The target is FAD synthase from Methanocella paludicola.

Target sequence: MTRVVATGTFDILHPGHVLYLSEAGKLGDELYVIVARDSTIKHKRKPLVPENQRLFMVRALKCVDHAMLGSEDDMFKPIREIDPDIITIGFNQHWDEEALQRQLIERGLKAKVVRITKCDTAPYASSRHIREKIKESDC

Starting antibody Fv: VH: QVQLVQSGAEVKKPGASVKVSCKASGYTRTGYSMNWVRQAPGQGLEWMGEIFILTSSTYYDEKFQGRVTMTRDTSISTAYMELSRLRSDDTAVYYCARYYERGGIYEEYWGQGTTVTVSS VL: DIQMTQSPSFLSASVGDRVTITCRASQSIINFVAWYQQKPEKAPKRLIYKASNLDSGVPSRFSGSGSGTEFTLTISSLQPEDFATYYCQQQMLFPYTFGQGTKLEIK

Here is the predicted structure of the unmutated complex.
Amino acid sequence: MTRVVATGTFDILHPGHVLYLSEAGKLGDELYVIVARDSTIKHKRKPLVPENQRLFMVRALKCVDHAMLGSEDDMFKPIREIDPDIITIGFNQHWDEEALQRQLIERGLKAKVVRITKCDTAPYASSRHIREKIKESDC
Amino acid sequence: QVQLVQSGAEVKKPGASVKVSCKASGYTRTGYSMNWVRQAPGQGLEWMGEIFILTSSTYYDEKFQGRVTMTRDTSISTAYMELSRLRSDDTAVYYCARYYERGGIYEEYWGQGTTVTVSS
Amino acid sequence: DIQMTQSPSFLSASVGDRVTITCRASQSIINFVAWYQQKPEKAPKRLIYKASNLDSGVPSRFSGSGSGTEFTLTISSLQPEDFATYYCQQQMLFPYTFGQGTKLEIK
């Protein structure tokens, strides 16, 4: 049984998210998704959609077996409990792939870090594009 | 057959803490959540929070944020709800409820309830 | 938070009557509502999930309907054992709030 963990904010759900999670799910038998909490997102842009709704949306995806909010204290806590074989990161996530792999090894975790490089070229395929489109409208 | 058995009634003084347990038996699924719901005497049901059992991921109603802690011990199939800094209006029956919703399966089981009385 | 408002708060009816209890959400919850029956000194029992799906072992005289913000629980022919308090609960977004309850008394 191969367990895959994917992480992300999943602010405004769009085809790029679905592609990412679908590709992550193909790497194993079960896909677990850790949705970032509002309190742990402190870089330049906070999400438009609150964490409870972001979790609800991710749980609704057919390719997702289980979804949960991340830890406020220790990002590796849910990862240890799942004990995954693979942890995926998206092509546009700010993670340093090699640094993350090192941190997993240091903690005795078996997971291999895999960056999903496929991306969707359809309109509105990122939260950034959707936000910019909203700013351009009088809505 | 799935059963949720809760710990017995408790009497506490204001300012104390209470920890209610909820032991599950007869259940083999791994992707379930445990919800905690309370009911003050003569009042309606009040949702307190949820714990996703596999990872201990929690969400608390803000009314209880800072006072409630939900945990579990998977080795004995037991979930816990701890409420601190008790006051008289925390007097209630506390229920655990297990939810599973996946693959067209919608399962829900309730514990028998635990009466917690807070009085001086 | 999503508020759930039930009406009526109290209902008195005779055996055989058709009874309707309504629940209104402060914002759309699509169909993510459950209905519960609670008898004195007992844990709640789920009757309906996702607005209209009858739970296993629940008599067919119970039915649920609605979508968006307005939902109803109907008992088509009231029986003596239906004396209880009924609650709706939205199950879409945390916190999963309950309505205030409807106490059904049998004349």

Every structure and every effect on binding described here comes from computation, not from an experiment.

## Candidate 1: light 32

Numbering each chain sequentially, we begin with F to Y at position 32 of the light chain, in CDR-L1, where phenylalanine rests against F56 on a target helix.

The predicted effect is positive, and this becomes the current lead. Tyrosine keeps the aromatic pairing and adds a hydroxyl, but no new contact explains the gain.

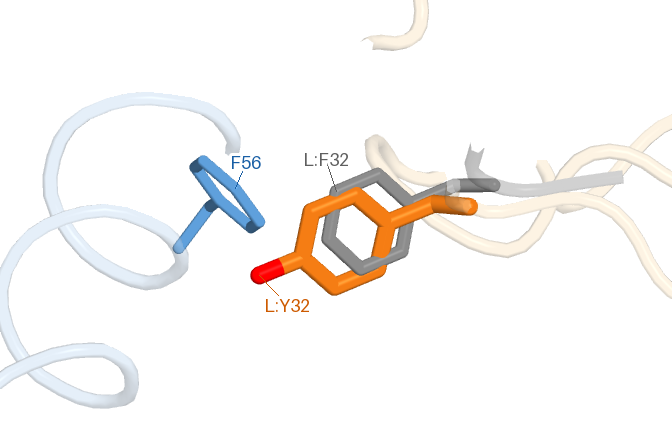
Light F to Y at position 32 beside target F56, with the old side chain gray, the new one orange and the target blue. Here and below, any dashes link polar atoms that lie close in one sampled model; the text goes by what most predictions agree on, which may be fewer bonds.

## Candidate 2: heavy 55

Next comes T to N at position 55 in heavy CDR-H2. Threonine nestles among target M68, P78, E81 and I82.

Here the predicted effect is strongly negative. Asparagine reaches only target M68 and P78, and heavy S57 loses touch with M68. A polar amide probably suits this largely hydrophobic patch poorly.

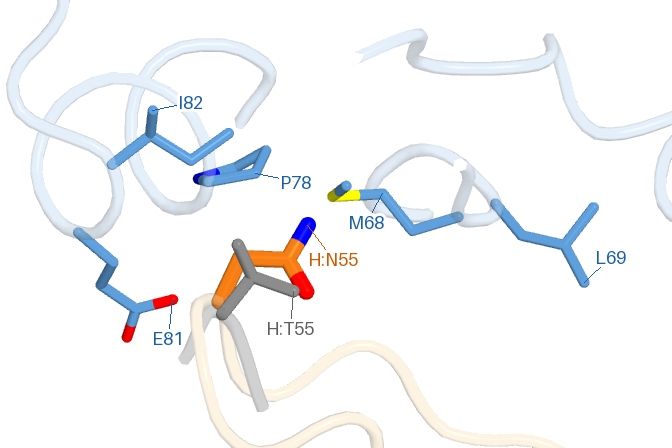
Heavy T to N at position 55, with target M68, L69, P78, E81 and I82.

## Candidate 3: heavy 55

Take the same heavy-chain threonine, in the same patch, and consider T to V at position 55.

The prediction is essentially unchanged, so the current lead stays. Valine preserves threonine's contacts; heavy S56 gains a hydrogen bond to target E81, while heavy L54 leaves target I82. Compact, branched shape seems to matter more here than the hydroxyl.

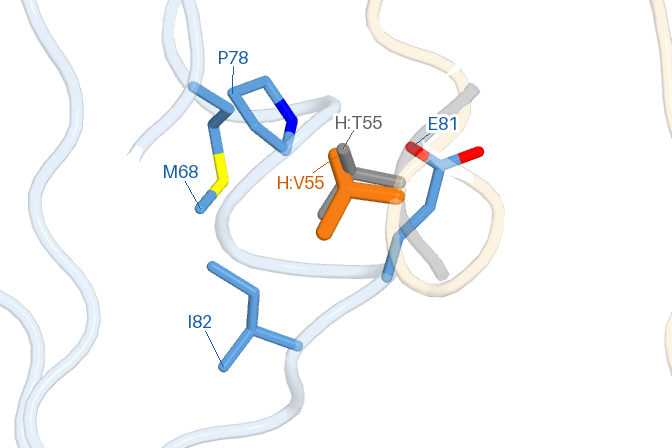
Heavy T to V at position 55, with target M68, P78, E81 and I82.

## Candidate 4: heavy 52

In the same loop, we have F to H at position 52. This heavy-chain ring lies against H66 and M68 on a target strand.

The replacement has a negative predicted effect. Histidine merely grazes target R59, and heavy L54, T55 and Y59 lose contacts too. The strand likely prefers the larger, less polar ring.

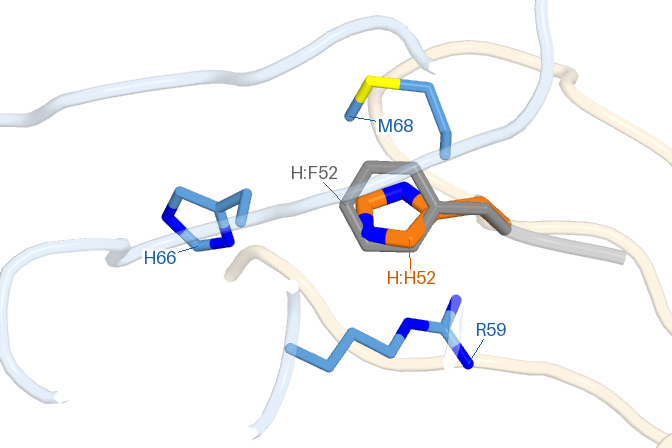
Heavy F to H at position 52, with target R59, H66 and M68.

## Candidate 5: heavy 54, light 93

This candidate pairs heavy L to N at position 54 with light L to T at position 93, in CDR-L3. The heavy leucine touches target Y32 and I82; the light one, target Q53 and F56.

Together, their predicted effect is strongly negative. No reliable binding arrangement emerges. Losing hydrophobic surface on both chains may be responsible, but we cannot apportion the blame.

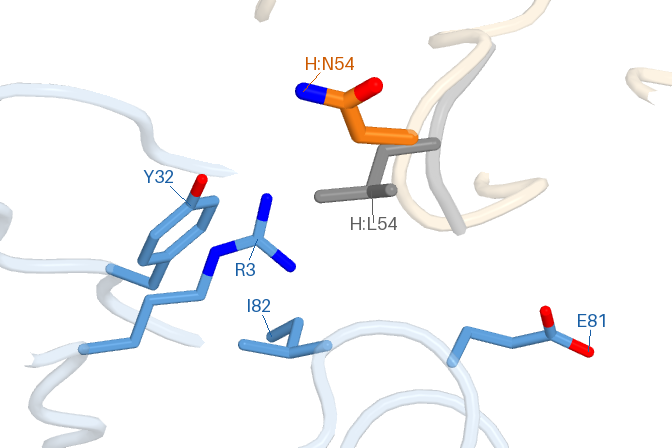
Heavy L to N at position 54, overlaid on the earlier pose, with target R3, Y32, E81 and I82.

## Candidate 6: heavy 57

Now consider S to G at position 57 in heavy CDR-H2. Serine contacts target M68 and hydrogen-bonds to the backbone of target L69.

We get a large negative predicted effect, and the antibody's placement becomes uncertain. Glycine removes the side chain and may leave the loop too flexible.

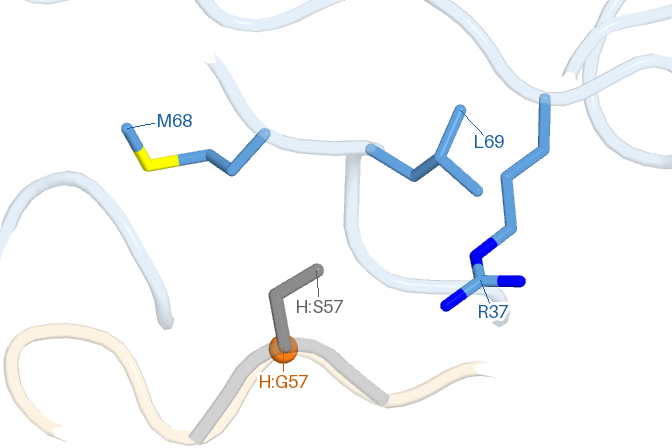
Heavy S to G at position 57, with target R37, M68 and L69.

## Candidate 7: heavy 57 and 102

Here the heavy chain takes S to T at position 57 and R to K at position 102, in CDR-H3. Serine meets target M68 and L69, while arginine forms a salt bridge with target D65.

The predicted effect is about neutral, and neither replacement is kept. Lysine maintains the salt bridge. Threonine leans on target L69 without the hydrogen bond, which suggests that bond is dispensable.

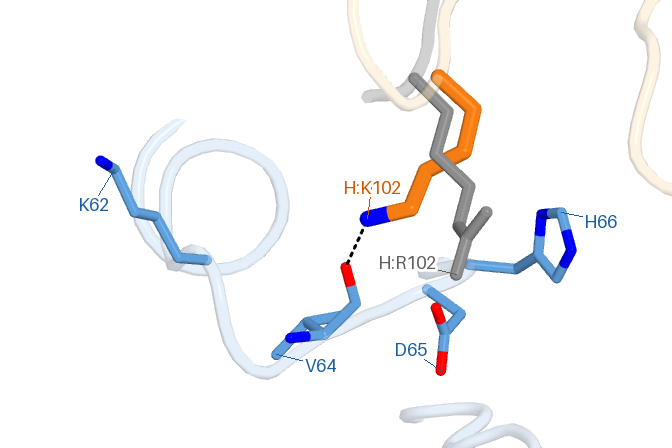
Heavy R to K at position 102, with target K62, V64, D65 and H66.

## Candidate 8: heavy 57 and 102

The same heavy-chain sites, facing target M68, L69 and D65, now take S to H at position 57 and R to M at position 102.

This time the predicted effect is strongly negative, with no dependable model of the complex. Histidine may crowd the target strand, and uncharged methionine cannot form a salt bridge; either or both could matter.

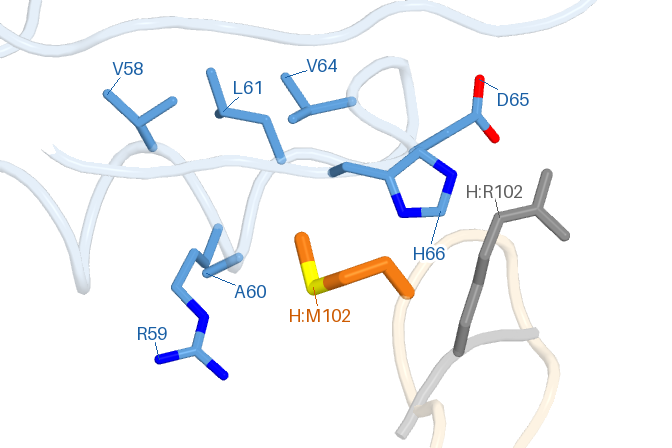
Heavy R to M at position 102, with target residues including R59, V64, D65 and H66.

## Candidate 9: heavy 50, light 96

Heavy E to W at position 50, in CDR-H2, comes with light Y to W at position 96, in CDR-L3. Glutamate forms a salt bridge with target R59, which the tyrosine only brushes.

The pair has a positive predicted effect, and both join the current lead. Heavy W50 skims target A67 and M68, and light W96 skims target R59. The salt bridge is gone; heavy F52 gains target Y32, and light F94 no longer packs against target N52. The bulky rings may reposition neighboring loops, but the contacts give no clear explanation, and neither replacement is tested alone.

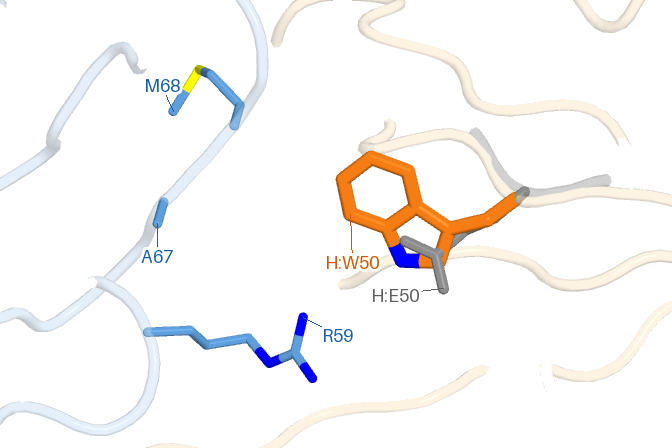
Heavy E to W at position 50, with target R59, A67 and M68.

## Candidate 10: heavy 54

We turn to heavy L to F at position 54, where leucine now touches target Y32, E81 and I82.

The predicted effect is negative. Phenylalanine trades target E81 for R3, and heavy F52 loses target Y32. The rigid ring perhaps disturbs its neighbor's fit.

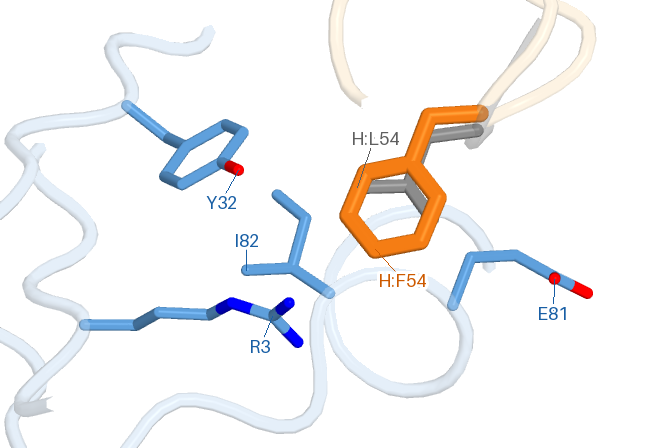
Heavy L to F at position 54, with target R3, Y32, E81 and I82.

## Candidate 11: light 92

In light CDR-L3, methionine lies against target F56. The replacement is M to F at position 92.

A strongly negative predicted effect follows. Phenylalanine still touches target F56, so the contacts do not explain it. Possibly flexible methionine fits around that ring in a way another ring cannot.

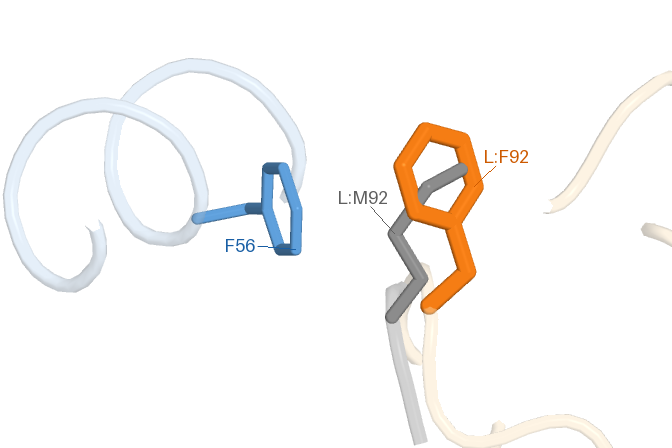
Light M to F at position 92, with target F56.

## Candidate 12: heavy 57

Back at the serine beside target M68 and L69, we have heavy S to R at position 57.

Its predicted effect is strongly negative, and the antibody cannot be placed reliably. Arginine is probably too large. Taken with glycine, threonine and histidine, it suggests that this site needs a side chain, but a small one.

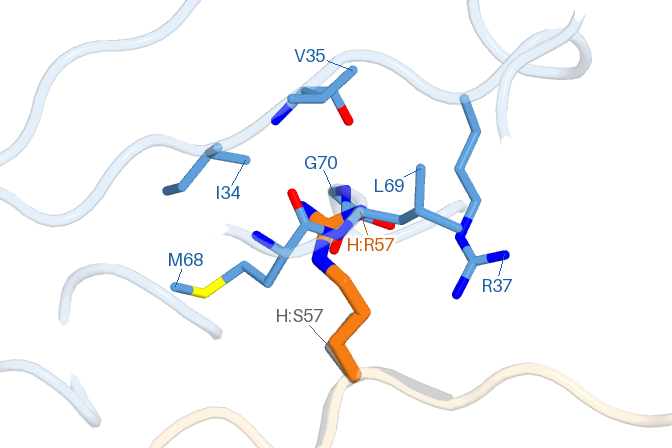
Heavy S to R at position 57, overlaid on the earlier pose, with target residues including R37, M68 and L69.

## Candidate 13: heavy 54 and 55

This heavy chain combines L to R at position 54 with T to N at position 55. Both original residues touch target E81 and I82; leucine also meets target Y32, and threonine target M68 and P78.

The predicted effect is large and negative, despite added contacts elsewhere. Heavy R54 brings its positive charge near target R3, and asparagine again misses target E81 and I82. Repulsion is plausible, but asparagine alone is already costly in candidate 2.

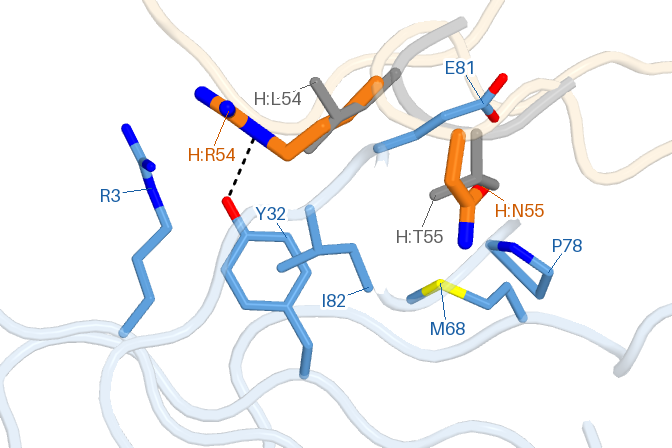
Heavy L to R at position 54 and T to N at position 55, with target R3, Y32, M68, P78, E81 and I82.

## Candidate 14: heavy 55 and 104

Now heavy T to V at position 55 accompanies G to D at position 104, in CDR-H3. Threonine occupies the patch around target M68 and P78; glycine has no consistent target contact.

The predicted effect is positive, and both replacements enter the current lead. Valine keeps the patch, and aspartate has no steady partner on the target. Nearby, however, heavy Y100 meets target H66, heavy E101 forms a salt bridge with target R59, and heavy R102 reaches target E30. Heavy S57 loses target M68. Since valine alone is neutral in an earlier background, aspartate may be reshaping CDR-H3, though no candidate isolates it.

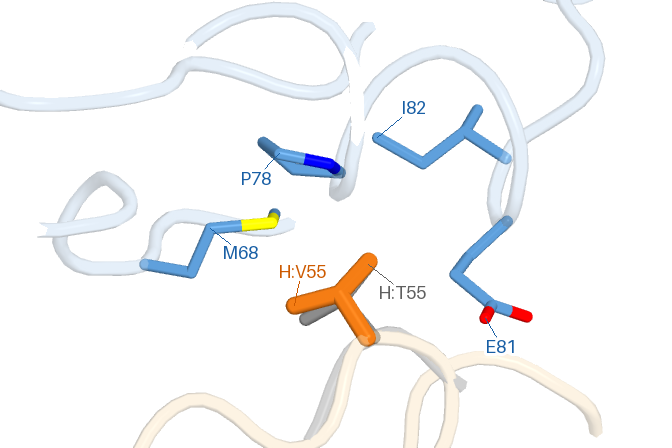
Heavy T to V at position 55, with target M68, P78, E81 and I82.

## What this target wants

Candidate 14 is the overall best, with predicted binding far better than the start. It carries heavy W50, V55 and D104, and light Y32 and W96.

Final sequence: VH: QVQLVQSGAEVKKPGASVKVSCKASGYTRTGYSMNWVRQAPGQGLEWMGWIFILVSSTYYDEKFQGRVTMTRDTSISTAYMELSRLRSDDTAVYYCARYYERGDIYEEYWGQGTTVTVSS VL: DIQMTQSPSFLSASVGDRVTITCRASQSIINYVAWYQQKPEKAPKRLIYKASNLDSGVPSRFSGSGSGTEFTLTISSLQPEDFATYYCQQQMLFPWTFGQGTKLEIK

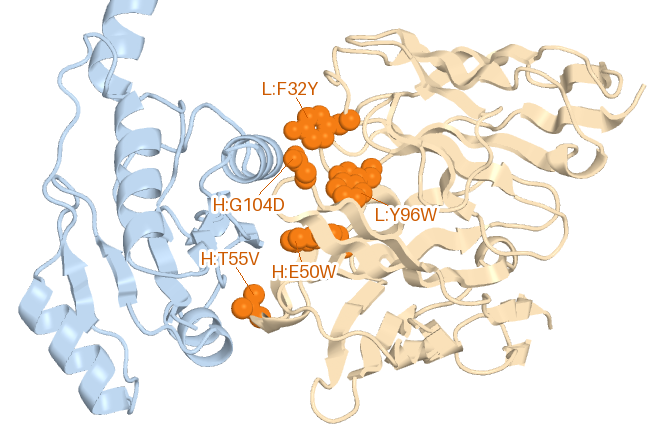
The final complex, with the target pale blue, the binder pale orange and side chains that differ from the start as orange spheres.

The predictions favor a closely fitted heavy CDR-H2 over target Y32, H66, M68 and I82: phenylalanine at 52, leucine at 54, compact valine or threonine at 55, and a small side chain such as serine at 57. Around target F56, they favor light Y32 and flexible M92, with hydrophobic L93 retained.

The best model also pairs charges: heavy R102 with target E30 and D65, heavy E101 with target R59, and heavy framework R72 with target E81. The two tryptophans are supported only as a pair, and heavy D104 only alongside V55.

The predictions argue against histidine at heavy 52, asparagine at heavy 55, glycine or bulk at heavy 57, and phenylalanine at heavy 54 or light 92.